# Nanobody design against diadenosine hexaphosphate hydrolase

The target is diadenosine hexaphosphate hydrolase from Rhodobacterales.

Target sequence: MTEGLMKTWTDLVQPLLRRPRQLQVAAICYRDAPLGRQVLLITSRGTGRWIVPKGWPIDGLNAVEAALQEAWEEAGVKARVERAEPAGHFDYDKRHDEGYETPVEAHVFKVCIDRLEDSYPEAGERDRQWFTPEEAANRVQEPGLQAILRQM

Starting nanobody, numbered sequentially along the chain: QVQLVESGGGLVQAGASLRLSCAASGSIFNLRNAAIGWYRQAPGKQRELVAAIVLYDGATNYADSVKGRFTISRDRAKNMVYLQMNSLKPEDTAVYYCNFGLERRGRLTESWGQGTQVTVSS

Backbone model:
């Protein structure tokens, strides 16, 4: 009898959970209006799907600052770092040119905005629109993001 | 608390295939440090993990004894995990259990199904 090498969680699962992941930051930009809270969605440039502003970490900025920079560039949001709060994370699969996908983890910050500007870096490249939290959750495709939005 | 229900076990001849299904309760596919594993336990033997899938991104791993013959997969829309078992051997005879595991700060919290019998006759 060969050694009875029994496999456990430590042998088969932990190596998978400890793989490096690509990290992004994301912003849920909201405002409180007389009829209730609204959150801002934008369309992706490739597929036109509803998403939140997000992007890669930015050298020299912390996670919140990078998330707000993406909100500015992609959606024209002006907001204060002091008003941002962590709101969890969600995952999505990034498609590579070679046809395979890799996991990306997006760390989410929620922030009550100061204002929207009409002139901003990606103006005209994306649509932006306000939704109630529930409607926003129905529009996005990532289950983790849906859950975060429904808690708004 | 996650609840798990296995199905698809049975008696088959050596060389045959079976597909086991694990239905899970709740929304589990957005959990980062979670996986579903198929374990098996033959009479008189310890329970062993044979296939695992990370719920978050679908990464898989297999025990050497089943690699190339078994395939674990997930269906996020149906909240299901499957184990396709091909080229079955009498040595694969066991009760197969679906397990949900969540690891936080080095602590593993688990939920188990009740098991489904797979019997492979020669």
């Amino acid at each position: 009898m060969t050694e009875g090498l029994m496999k456990t969680w430590t042998d088969l699962v932990q190596p998978l959970l400890r793989r490096p992941r690509q990290l992004q930051v994301a912003a849920i930009c909201y405002r409180d209006a007389p009829l209730g809270r609204q959150v801002l969605l934008i369309t992706s440039r490739g597929t036109g799907r509803w998403i939140v502003p997000k992007g890669w970490p930015i050298d020299g900025l912390n996670a919140v600052e990078a998330a707000l920079q993406e909100a500015w560039e992609e959606a024209g949001v002006k907001a204060r770092v002091e008003r941002a709060e962590p709101a969890g994370h969600f995952d999505y699969d990034k498609r590579h040119d070679e046809g395979y996908e890799t996991p990306v983890e997006a760390h989410v910050f929620k922030v009550c905005i100061d204002r929207l500007e009409d002139s901003y870096p990606e103006a005209g490249e994306r649509d932006r629109q306000w939704f109630t939290p529930e409607e926003a959750a129905n529009r996005v495709q990532e289950p983790g993001l849906q859950a975060i939005l429904r808690q708004m | 608390q996650v609840q798990l229900v296995e199905s698809g076990g049975g008696l088959v001849q050596a060389g045959a295939s079976l597909r086991l299904s694990c239905a899970a309760s709740g929304s589990i596919f957005n959990l980062r440090n979670a996986a579903i594993g198929w374990y098996r336990q033959a009479p008189g033997k310890q329970r062993e993990l044979v296939a695992a899938i990370v719920l978050y991104d679908g990464a898989t791993n297999y025990a050497d004894s089943v690699k190339g013959r078994f395939t674990i997969s997930r269906d996020r829309a149906k909240n299901m995990v499957y184990l396709q078992m091909n080229s079955l051997k009498p040595e694969d005879t066991a009760v197969y259990y679906c397990n949900f595991g969540l690891e936080r700060r080095g602590r593993l919290t688990e939920s188990w199904g009740q098991g489904t019998q797979v019997t492979v006759s020669s």

All structures and binding effects described here were predicted by computer, not measured.

1. R32K scored about level with the starting nanobody, which remained the template. In CDR1, Arg32 had formed a salt bridge with target Asp91 while lying against the similarly charged target Arg21. Lysine kept the positive charge but only grazed these residues and target Leu17. The salt bridge therefore seemed to be worth little, perhaps because repulsion from Arg21 had offset it.

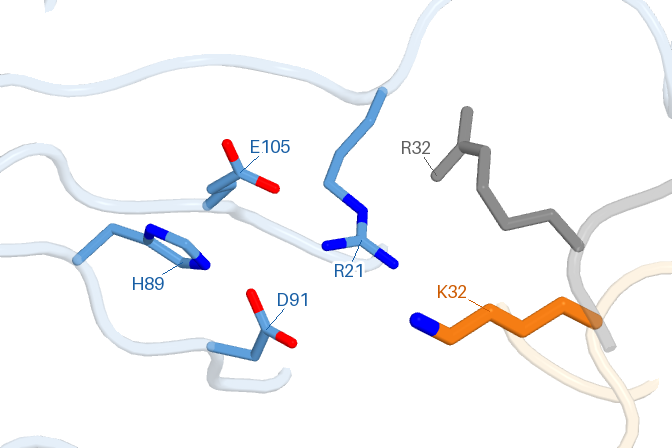
R32K beside target Arg21, His89, Asp91 and Glu105, with the old side chain in gray, the new one in orange and target residues in blue. These views use one predicted model apiece and draw its polar contacts as dashes; the text goes by what most predictions agree on, which may be fewer bonds.

2. R32F scored above the template and replaced it. The nanobody shifted on the target, and in place of arginine's contacts with Arg21 and Asp91, the phenyl ring settled against target Leu23, Pro57, Asn62 and Ala63. In the new pose, binder Asn30 made a backbone-to-backbone hydrogen bond with target Ala63, and binder Tyr56 reached target Leu23 and Ala63. An uncharged ring probably suited this largely nonpolar patch, while also removing a positive charge from beside Arg21.

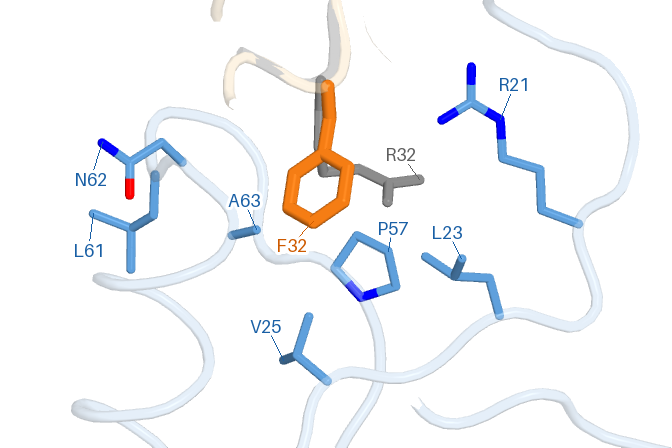
R32F near target Arg21, Leu23, Pro57, Asn62 and Ala63, with the old binder laid onto the new pose.

3. G101L, in CDR3, scored below the template, now the R32F variant. Gly101 had made only glancing contact with target Trp9, and with leucine the complex could not be modelled reliably. There may have been no room for a side chain, or the loop may have needed glycine's backbone freedom.

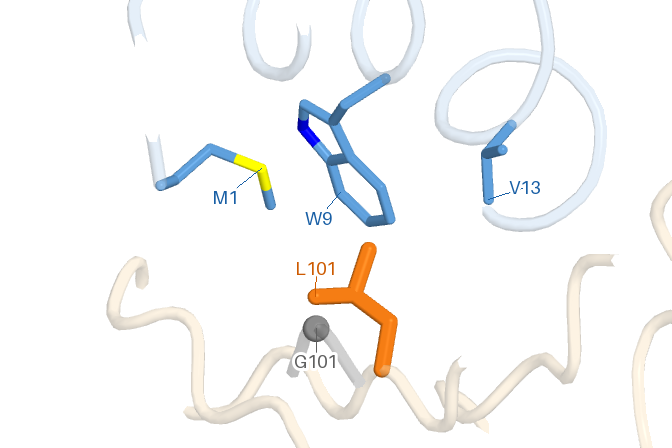
G101L with target Met1, Trp9 and Val13.

4. With R105W the score was essentially unchanged, and the template was kept. Arg105 of CDR3 had only brushed Asp59 in a target loop. Tryptophan lay against Asp59 and neighboring Gly60, and hydrogen-bonded to Asp59 through both backbone and side chain. The contacts did not explain why this closer fit brought no benefit.

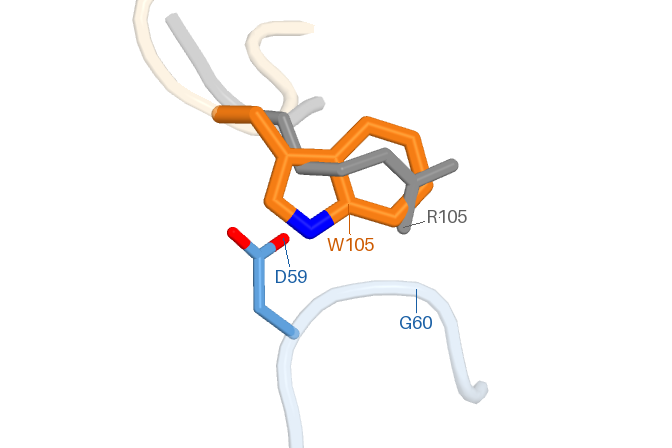
R105W beside target Asp59 and Gly60.

5. F32L scored below the template. Where phenylalanine had rested on target Leu23, Pro57, Asn62 and Ala63, leucine made only faint contact with target Leu17 and Arg21. Hydrophobicity alone was evidently not enough at this CDR1 position, and the patch appeared to need the reach and flat face of a ring.

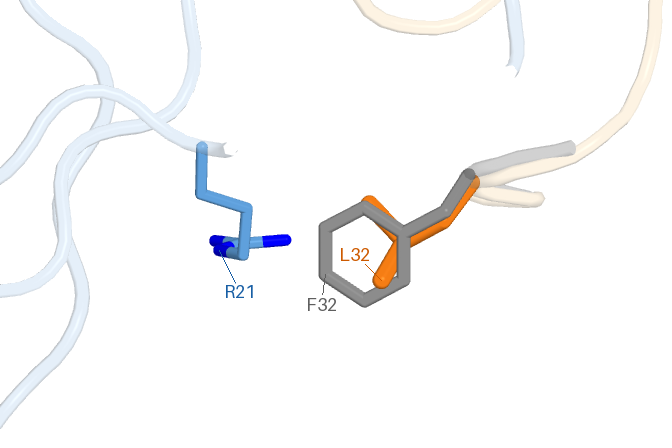
F32L near target Arg21, with the old binder laid onto the new pose.

6. The CDR2 mutation D57S gave a design that scored below the template. Asp57 had formed salt bridges with target Arg19 and Arg21, and the serine variant had no dependable binding pose. A small neutral hydroxyl cannot balance the charge of arginine, so the carboxylate was probably one of the anchors of the complex.

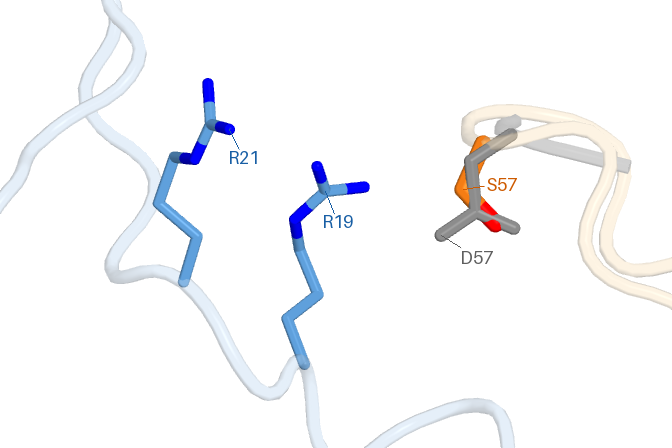
D57S with target Arg19 and Arg21.

7. N61F scored much the same as the template and was not adopted. Asn61 of CDR2 had touched Leu12 and Leu16 on a target helix and hydrogen-bonded to the backbone of Leu12. Phenylalanine retained only the packing against Leu12. Elsewhere, binder Arg104 gained a hydrogen bond to the backbone of target Gly60 and binder Leu108 reached target Met6, while binder Ala35 lost contact with target Trp9. These gains and losses may have cancelled.

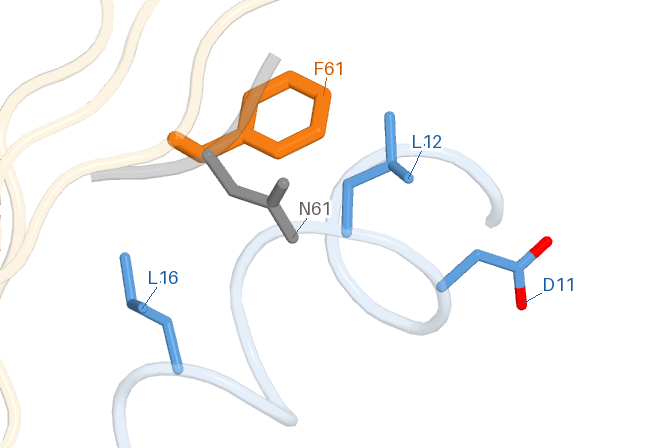
N61F beside target Asp11, Leu12 and Leu16.

8. N61P, at the same position, scored below the template. Asparagine's contacts with target Leu12 and Leu16 gave way to a model with no trustworthy placement of the nanobody. Since phenylalanine had been tolerated without the hydrogen bond, the likelier cause was proline itself, which restricts the backbone and lacks an amide hydrogen.

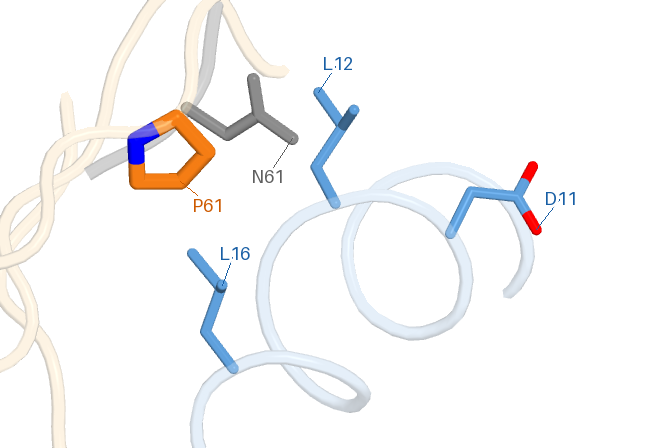
N61P beside target Asp11, Leu12 and Leu16.

9. R104M left the score about where it was, so the template stood. Arginine and methionine both lay against target Gly60 from this CDR3 position. The contact apparently needed no positive charge, and the long aliphatic stretch that the two side chains share may have been sufficient.

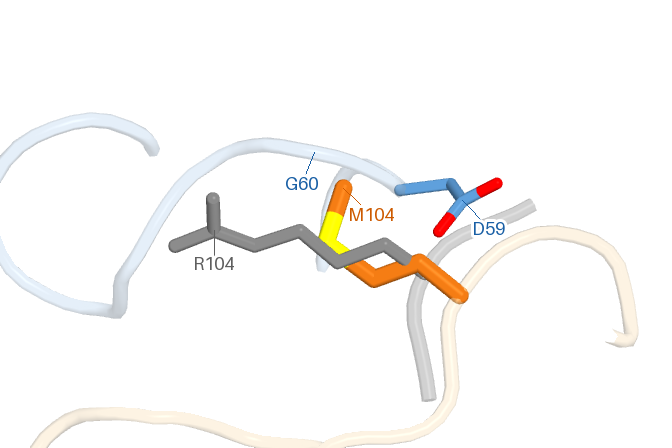
R104M with target Asp59 and Gly60.

10. A52G scored on a par with the template, which was again retained. Ala52 of CDR2 had been just within reach of Val13 on the target helix, and the same was true of glycine. The alanine methyl group thus seemed to contribute little to the interface.

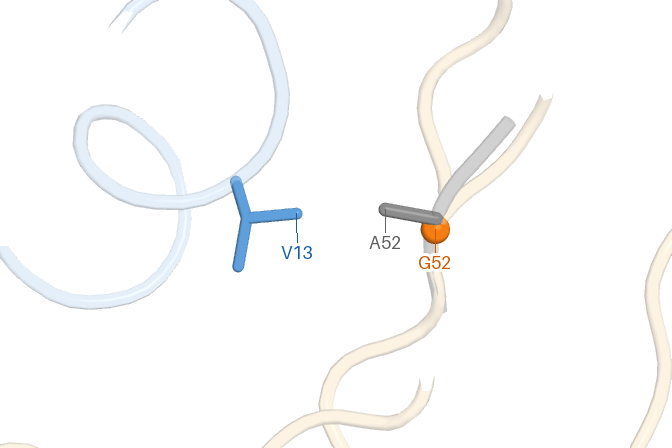
A52G opposite target Val13.

11. A52L scored far below the template. Alanine's slight contact with target Val13 was replaced by a model too uncertain to interpret. Leucine is chemically a reasonable partner for valine, so its shape was the more likely problem: a side chain that branches close to the backbone may not have fitted the available space.

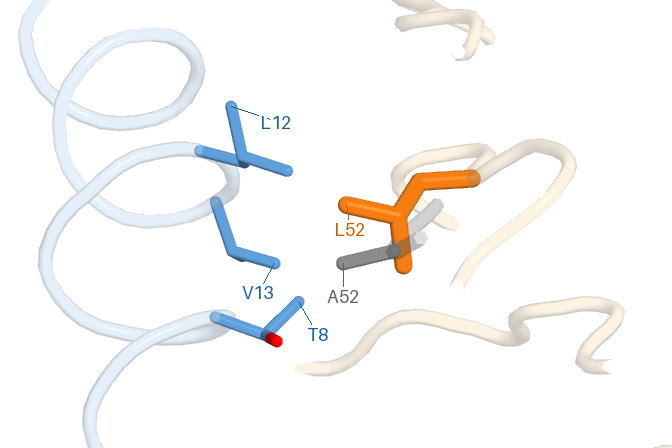
A52L with target Thr8, Leu12 and Val13.

12. N33W scored far above the template and was carried forward, making R32F/N33W the new template. Asn33 of CDR1 had scarcely reached target Leu17 and Asp59. Tryptophan packed against both, and against target Pro57 and Ile58 as well. Its broad indole ring probably bridged the gap between the helix bearing Leu17 and the loop bearing Pro57, burying nonpolar surface that asparagine had left uncovered.

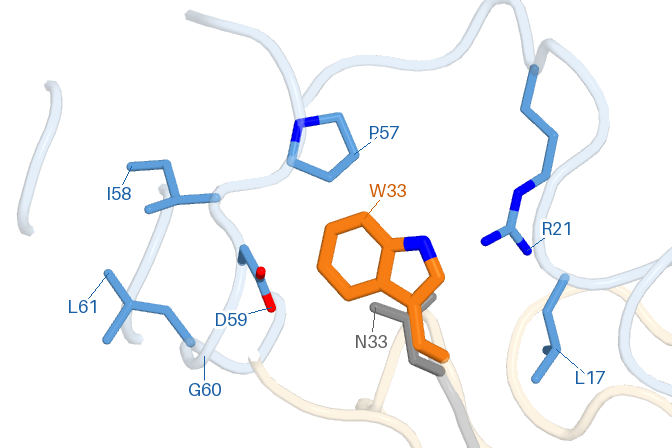
N33W among target Leu17, Arg21 and the loop from Pro57 to Leu61.

13. The design carrying W33H scored far below the new template. Histidine lost tryptophan's packing against target Pro57 and Ile58 and, like the original asparagine, only skimmed target Leu17 and Asp59. A smaller, more polar aromatic ring was thus no substitute, which suggested that the site needed the size and nonpolar surface of the indole.

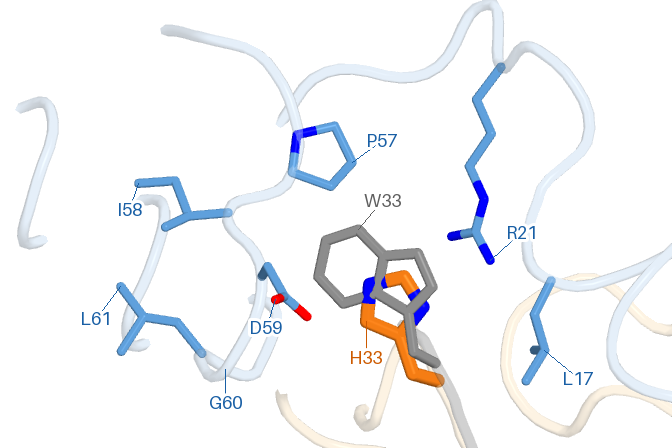
W33H among target Leu17, Arg21 and the loop from Pro57 to Leu61.

14. F32Y scored far below the template. Tyrosine kept the ring contacts that phenylalanine now made with target Leu23, Val25, Pro57, Asn62 and Ala63. However, the backbone hydrogen bond from binder residue 32 to target Arg21 disappeared, and binder Trp33 lost its hold on target Pro57 and Ile58. The added hydroxyl may have been hard to accommodate in this nonpolar site, displacing CDR1 enough to unseat the adjacent tryptophan.

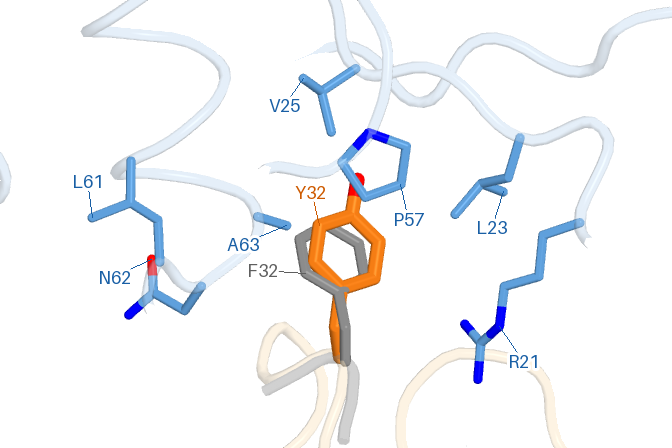
F32Y with target Arg21, Leu23, Val25, Pro57, Asn62 and Ala63.

15. L108I, in CDR3, scored below the template. Both isomers rested against target Trp9, but with isoleucine, binder Ala35 and Glu103 no longer packed against that tryptophan, and Glu103 also lost contact with target Leu17. Moving the branch to the beta carbon may have altered the set of the loop, so that the cost fell on other residues.

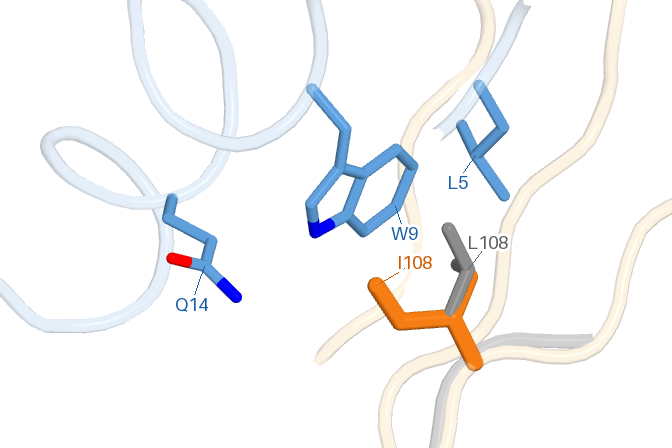
L108I with target Leu5, Trp9 and Gln14.

16. A52M scored above the template and succeeded it. Whereas alanine had hardly reached target Val13, methionine packed against both Val13 and Leu16. Binder Leu108 and Glu110 gained contacts with target Met1, and framework Trp112 with target Leu5. In exchange, binder Ala35 left target Trp9, and binder Asn61 left target Leu12 and Leu16. Given the results with glycine and leucine, the position seemed to accept small residues but to reward a long, unbranched chain that could bend along the helix.

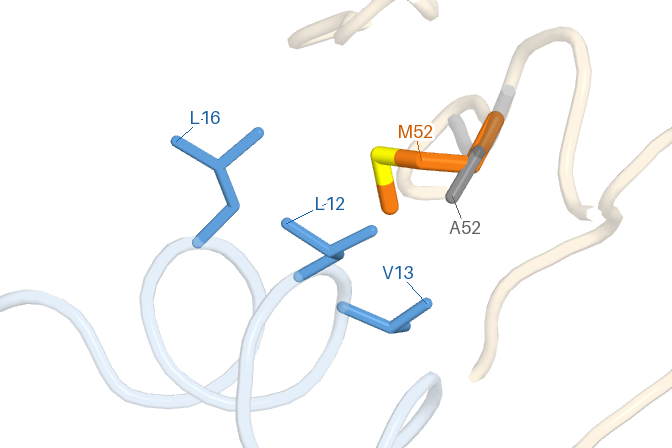
A52M with target Leu12, Val13 and Leu16.

The best design overall was R32F/N33W/A52M, which scored far above the starting nanobody and had a confidently predicted interface.

Final sequence: QVQLVESGGGLVQAGASLRLSCAASGSIFNLFWAAIGWYRQAPGKQRELVAMIVLYDGATNYADSVKGRFTISRDRAKNMVYLQMNSLKPEDTAVYYCNFGLERRGRLTESWGQGTQVTVSS

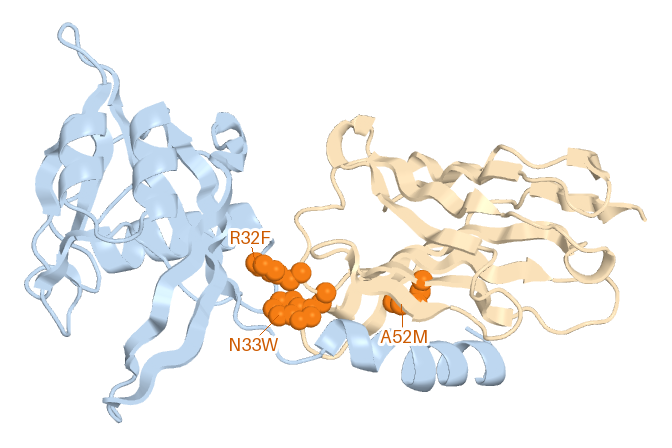
The whole final complex, with the target in pale blue, the binder in pale orange and the side chains that differ from the start as orange spheres.

For this target, the predictions favor a pair of nonpolar rings in CDR1: phenylalanine at binder position 32, against target Leu23, Val25, Pro57 and Ala63, and tryptophan at 33, against the target loop from Pro57 to Asp59. In CDR2 they favor flexible methionine at 52, facing target Val13 and Leu16, and a negative charge at 57, facing target Arg19 and Arg21. In CDR3 they favor keeping Gly101, and Leu108 against target Trp9.

The final model also placed binder Glu103 in hydrogen bonds with target Trp9 and Gln14 and a salt bridge with Arg18. Binder Leu49 and Val54 covered helical leucines of the target, and binder Tyr56 hydrogen-bonded to target His107. None of these binder positions was mutated, so their importance remained untested.

Binder positions 61, 104 and 105 each tolerated a substitution without predicted gain. The predictions argue against a positive charge, leucine or tyrosine at 32, smaller polar residues at 33, leucine at 52 or 101, serine at 57, proline at 61 and isoleucine at 108.